Designing a nanobody against a STAS domain

An aspartate on a strand stands out at this site, offering both a charged side chain and backbone hydrogen bonds. It belongs to the target, a STAS domain-containing protein from Hyphomicrobiales. All structures and binding effects described here come from computer prediction, not experiment.

Target sequence: MPPRKPSTRGTASYDLPAVLDIKAASLLHHELSGLRGKPVSFDASQVQRLGGQCLQVLLAAVAAWKADGKAITVGTSSKGFEEGLALLGFTVETLLAQEA

Starting nanobody: QVQLVESGGGLVQAGGSLRLSCAASGFTFSNYLLAWFRRAPGKEREFVAAISGDDDDTYYTDSVKGRFTISRDHAKNTVSLQMNSLRPEDTAVYYCARNRTTLPRFPTEFVSYWGQGTRVTVSA

Predicted structure:
Amino acid sequence: MPPRKPSTRGTASYDLPAVLDIKAASLLHHELSGLRGKPVSFDASQVQRLGGQCLQVLLAAVAAWKADGKAITVGTSSKGFEEGLALLGFTVETLLAQEA
Amino acid sequence: QVQLVESGGGLVQAGGSLRLSCAASGFTFSNYLLAWFRRAPGKEREFVAAISGDDDDTYYTDSVKGRFTISRDHAKNTVSLQMNSLRPEDTAVYYCARNRTTLPRFPTEFVSYWGQGTRVTVSA
Repeated sequence: MPPRKPSTRGTASYDLPAVLDIKAASLLHHELSGLRGKPVSFDASQVQRLGGQCLQVLLAAVAAWKADGKAITVGTSSKGFEEGLALLGFTVETLLAQEA
Repeated sequence: QVQLVESGGGLVQAGGSLRLSCAASGFTFSNYLLAWFRRAPGKEREFVAAISGDDDDTYYTDSVKGRFTISRDHAKNTVSLQMNSLRPEDTAVYYCARNRTTLPRFPTEFVSYWGQGTRVTVSA
């Protein structure tokens, strides 16, 4: 059955999964592409591990949302999310600072 | 501190009705797809019904269409499942769930938080 047309109102939300490794990157990209067009807030509270491929997907998403003029934020962060970013040279602030 | 607490399960005769309720806390209710899943004895969890975040669009698995109604009360931060014309095949533990995305995705891998479940038994 084809999906219903997505809502164009309000803020979209996405709960990042516990393991954001290379196997998760394609699904993450696909799901974020479907949310484009609305502001988005991530919940990173469950994240235990973040790999470089998923970081690249998130960086591209931040750039895309900014190019659309739509807000992109991170609500709650886990220690695993923050530590994973730090190992790759980022903070939540520098992740969200990416230019379009 | 996302919490989902189900209530309203019980024993009911075939043809009867039950109303399940899910109290949600720790998040902005309107930003999420909320769903009911069920697990019958010896089976995997399966999708039953969902209600979308801010537009209240509803979705149902085929076997419950016309019998079950999902609804939500934004003021009380609750989601309900009205179950009418119950059959023995509806016997299951019913779970309230928060989807990880606002998009209508129904496989269990898209669930980010589960409630504890409430048991529904439908006797012949």

Numbering runs sequentially along each chain, not by an antibody scheme. The aspartate is target D15, initially met by binder Y32 in CDR1 and R98, R100 and S112 in CDR3. Each candidate is compared with the working design, the best sequence so far.

The CDR1 mutation Y32W is predicted to weaken binding greatly. The tyrosine rests against target S13 and hydrogen-bonds to D15, whereas the tryptophan candidate cannot be placed reliably. The lost hydroxyl or the larger ring may spoil the fit, and Y32 stays.

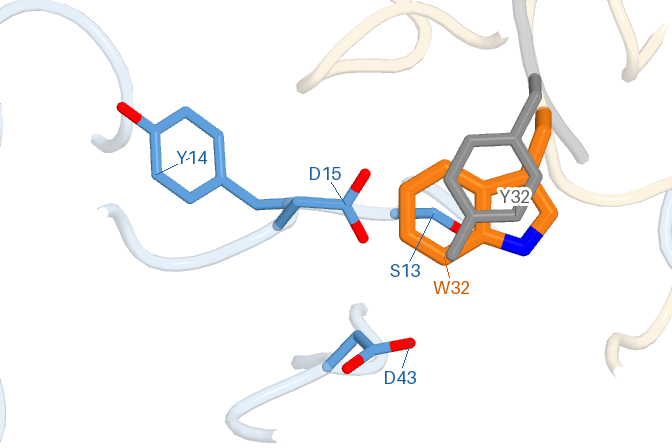
Y32W is shown with the old side chain gray, the new one orange, and target S13, Y14, D15 and D43 blue. These views use one predicted model apiece and draw its polar contacts as dashes; a bond that most other predictions lack is treated as absent in the text.

Y59F, in CDR2, leaves predicted binding essentially unchanged. Tyrosine only grazes target R4, and phenylalanine holds no lasting contact. The hydroxyl seems to matter little at this stage, and the mutation is not kept.

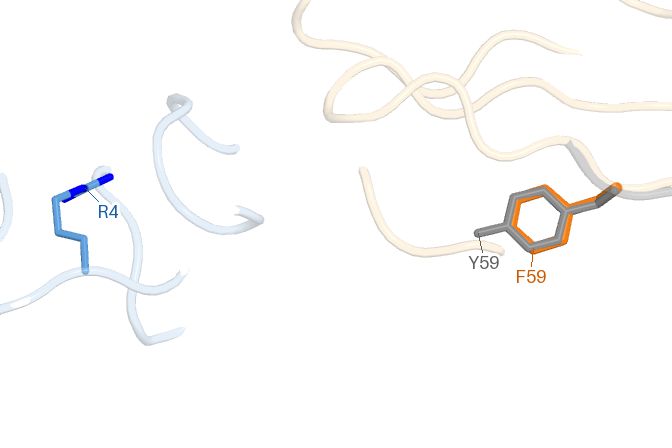
Y59F is shown beside target R4.

Y113N, at the end of CDR3, is predicted to strengthen binding greatly. The tyrosine hydrogen-bonds to target S45 and leans on Q46, while asparagine has no stable partner. The nanobody shifts: its T101 gains a hydrogen bond to the backbone of target S13, its L103 meets target E31, and its F110 meets target H30. In exchange, binder Y32 and T102 leave target S13 and A12, and binder R98 loses a salt bridge to target D43. Removing the ring may let CDR3 settle more favorably. This becomes the working design.

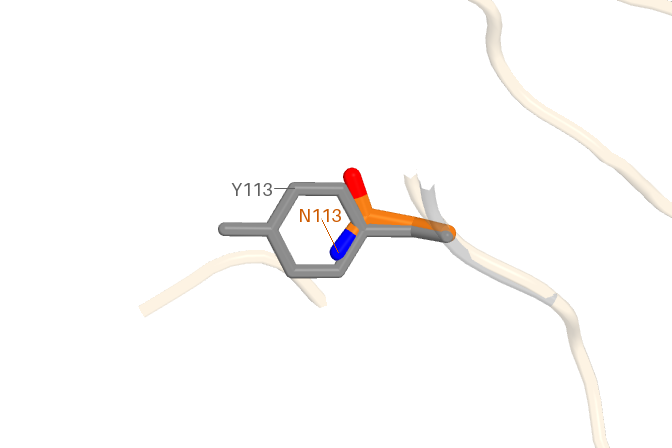
Y113N is shown with the old binder laid onto the new pose.

With T101S in CDR3, binding is predicted to weaken. Serine still lies against target Y14 and adds L35, but loses threonine's hydrogen bond to the S13 backbone. The nanobody moves, bringing its Y32 to target S13 and its S112 to target D15, while its F110 leaves target H30. Threonine's methyl group may help orient the loop, and T101 is retained.

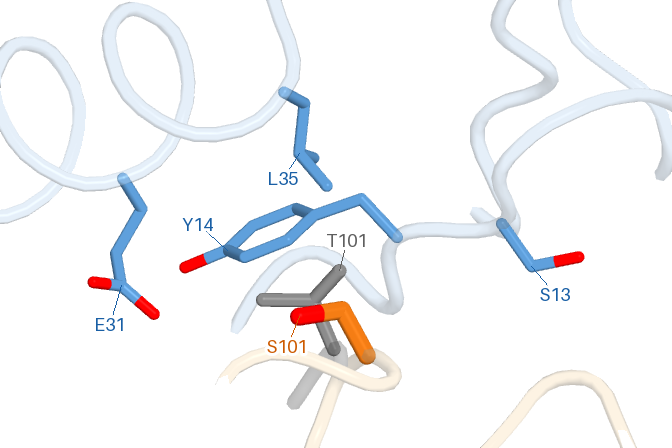
T101S is shown with target S13, Y14, E31 and L35.

D54R, in CDR2, is predicted to weaken binding sharply. The aspartate just brushes target R9, and with arginine no dependable complex emerges. So faint a contact explains little, though the new positive charge may be repelled by the target's basic N-terminal loop. D54 stays.

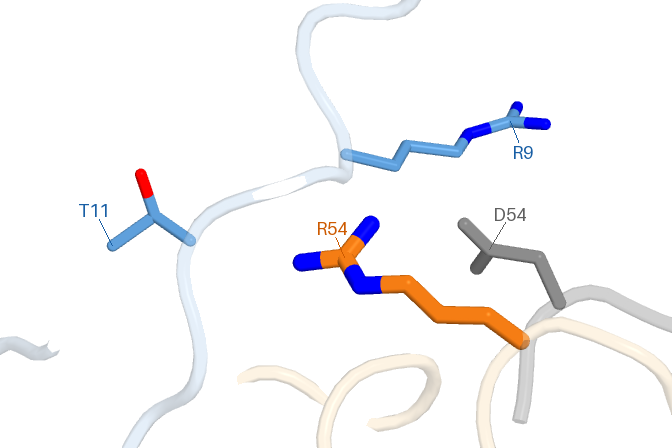
The D54R variant is laid onto the earlier pose, near target R9 and T11.

The CDR3 mutation F110M is predicted to weaken binding substantially. Phenylalanine covers L27, H30 and E31 on a target helix, while the methionine candidate's placement is uncertain. A flexible chain probably cannot replace the broad, rigid ring, which is retained.

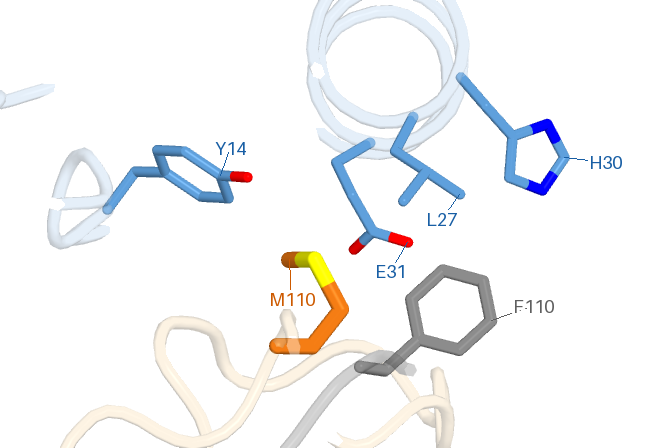
F110M is shown with target Y14, L27, H30 and E31.

L103W, also in CDR3, is predicted to weaken binding greatly. Leucine nestles against target E31, G34 and L35, where the glycine leaves room on the helix surface. Tryptophan yields no convincing complex, perhaps because it fits that space poorly, and is discarded.

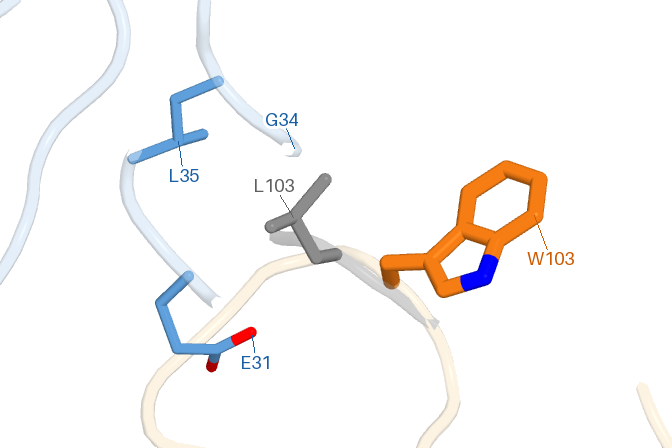
The L103W variant is laid onto the earlier pose, beside target E31, G34 and L35.

At the neighboring position, T102Y is predicted to strengthen binding. Threonine has no persistent contact in the working design, whereas tyrosine reaches target L35. The ring plausibly covers hydrophobic surface that the shorter side chain cannot. The working design is now T102Y/Y113N.

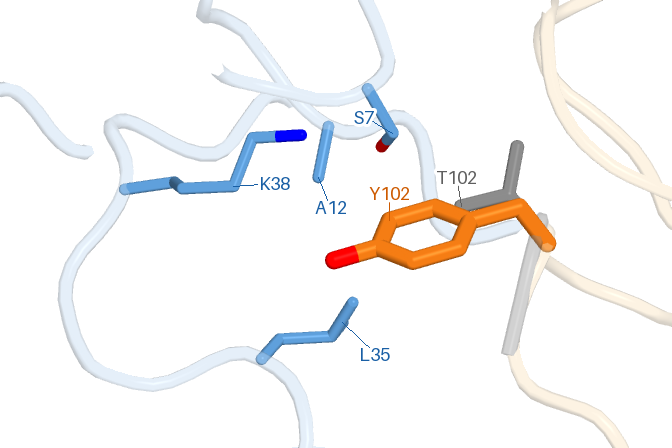
T102Y is shown with target S7, A12, L35 and K38.

R100H, in CDR3, is predicted to weaken binding severely. Arginine lies along target Y14, D15 and P17 and hydrogen-bonds to the D15 backbone, partly through its own main chain. With histidine, the nanobody finds no reliable position. A short ring probably cannot span the same surface, so R100 stays.

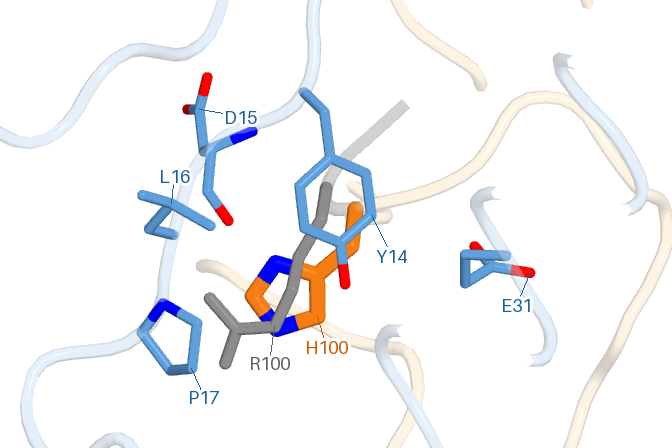
The R100H variant is laid onto the earlier pose, with target Y14, D15, L16 and P17.

R100E is likewise predicted to weaken binding greatly. Arginine's contacts with target Y14, D15 and P17 again give way to an uncertain complex. Glutamate may be repelled by D15, but the two replacements together suggest a need for arginine's reach and hydrogen bonding. The working design is unchanged.

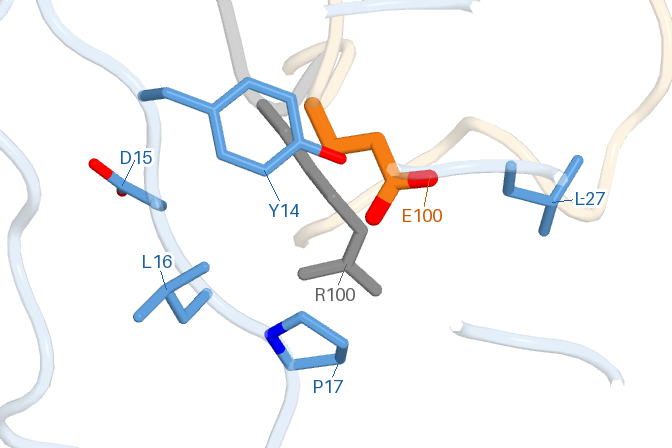
The R100E variant is laid onto the earlier pose, with target Y14, D15, P17 and L27.

For R105N, further along CDR3, the prediction is much weaker binding. Arginine rests on target H30, hydrogen-bonds to it and forms a salt bridge with E31. The asparagine candidate has no trustworthy placement, so its structure cannot show whether losing those contacts is the cause. It is set aside.

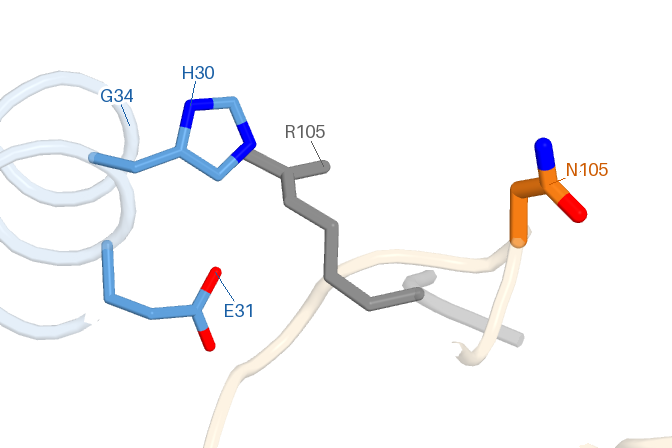
The R105N variant is laid onto the earlier pose, near target H30, E31 and G34.

R105S is predicted to strengthen binding. Serine gives up arginine's contacts and merely skims target E31, while binder R100 loses a hydrogen bond to the target D15 backbone. CDR2, however, engages the target's N-terminal loop: binder S52 meets target P6, and binder D54 hydrogen-bonds to the backbone of target S7 and R9. The salt bridge thus appears dispensable. Serine's small size may permit this arrangement, although the contacts do not explain why asparagine fares so differently. The working design becomes T102Y/R105S/Y113N.

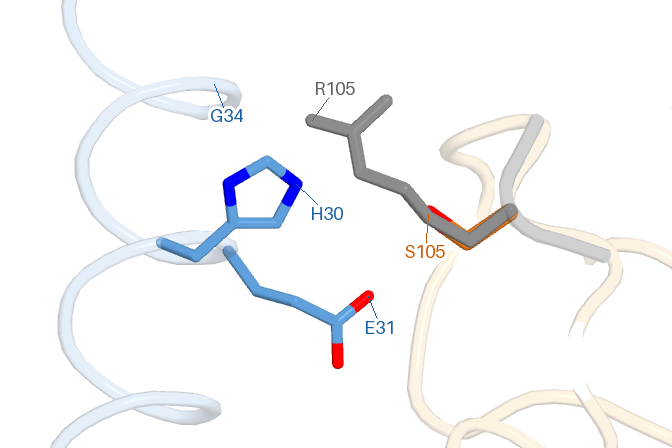
R105S is shown with target H30, E31 and G34.

Back in CDR1, Y32P is predicted to weaken binding sharply. Tyrosine now presses on target S13 and D15 and hydrogen-bonds to the latter, while proline leaves the complex poorly defined. Like tryptophan, proline lacks the phenol that seems to suit this spot, and it may also distort the loop. Y32 remains.

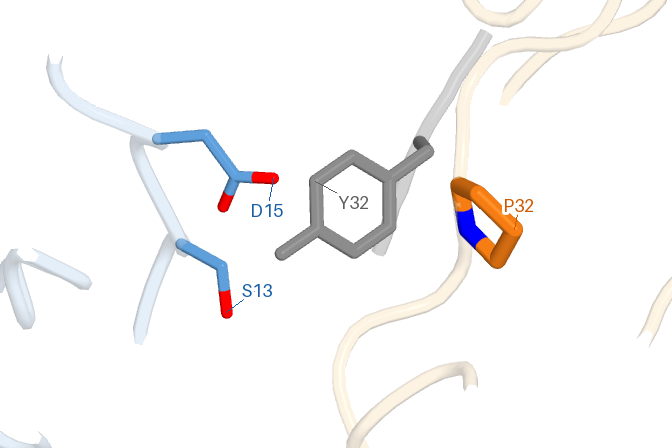
The Y32P variant is laid onto the earlier pose, beside target S13 and D15.

D57E, in CDR2, is predicted to leave binding about the same. Glutamate keeps aspartate's contact with target P6 and reaches R4 to form a salt bridge. Binder D55 gains a hydrogen bond to the target S7 backbone, while binder L103 parts from target K5. These changes may cancel, or a salt bridge to a loop may add little. The mutation is not adopted.

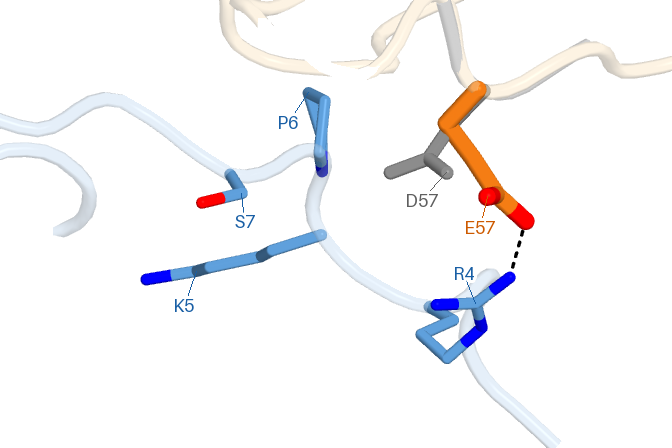
D57E is shown with target R4, K5, P6 and S7.

The CDR3 mutation P104V is predicted to weaken binding greatly. Proline sits against target P3 and P6, whereas valine gives no credible bound arrangement. The ring probably both shapes CDR3 and complements the target's prolines, and it is kept.

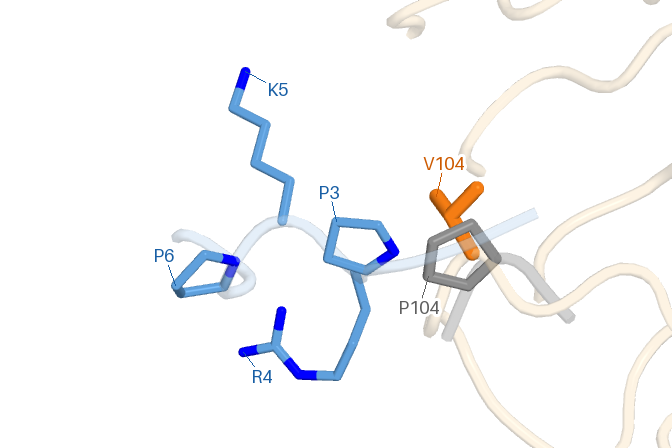
P104V is shown with target P3, R4, K5 and P6.

With L103I, binding is predicted to weaken substantially. Isoleucine keeps leucine's contacts with target G34 and L35 but loses K5 and E31. Binder S52, D55 and Y102 also lose contacts with target P6, S7 and K5, respectively. Since both an isomer and the larger tryptophan do poorly, leucine's shape seems to matter beyond its hydrophobicity. L103 stays.

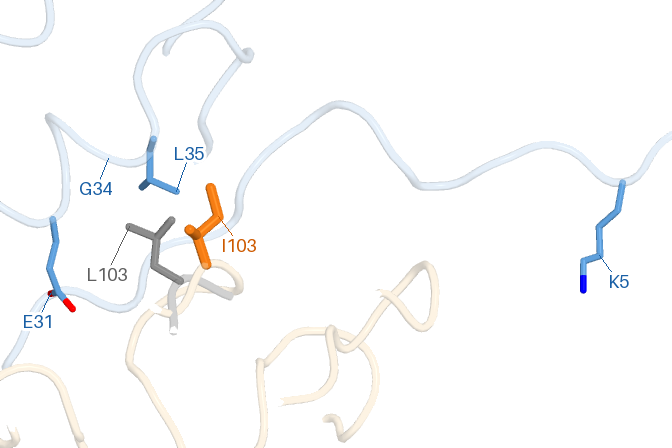
L103I is shown with target K5, E31, G34 and L35.

The best design overall is T102Y/R105S/Y113N, predicted to bind far more strongly than the starting nanobody, with a confidently modelled interface.

Final sequence: QVQLVESGGGLVQAGGSLRLSCAASGFTFSNYLLAWFRRAPGKEREFVAAISGDDDDTYYTDSVKGRFTISRDHAKNTVSLQMNSLRPEDTAVYYCARNRTYLPSFPTEFVSNWGQGTRVTVSA

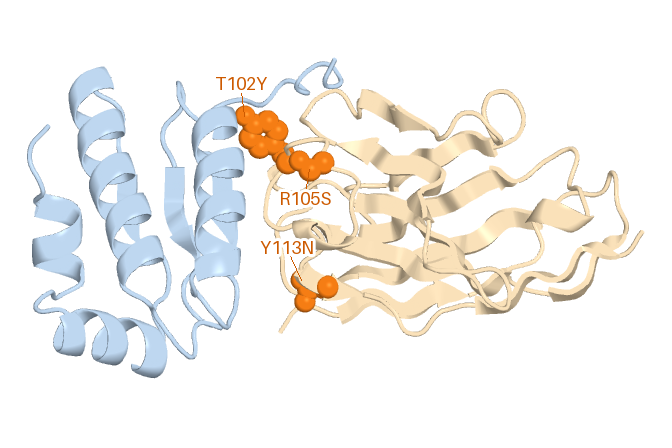
The final complex shows the target in pale blue, the binder in pale orange, and side chains that differ from the start as orange spheres.

The predictions favor a binder that joins three parts of this target. Along the strand, they favor binder tyrosine 32, arginine 100 and threonine 101 against target S13 to D15, with binder R98 supplying a salt bridge to D15. On the helix, they favor binder phenylalanine 110 over target L27, H30 and E31, leucine 103 over target G34, and tyrosine 102 reaching target L35. At the N-terminal loop, they favor binder proline 104 against target P3 and P6, accompanied by hydrogen bonds from CDR2.

Serine at binder position 105 and asparagine at 113 are preferred even though each gives up direct contacts. The changes to avoid are arginine at 54, asparagine at 105, and altered side-chain shapes at 32, 100, 101, 103, 104 and 110, where every replacement tried, however conservative, is predicted to weaken binding.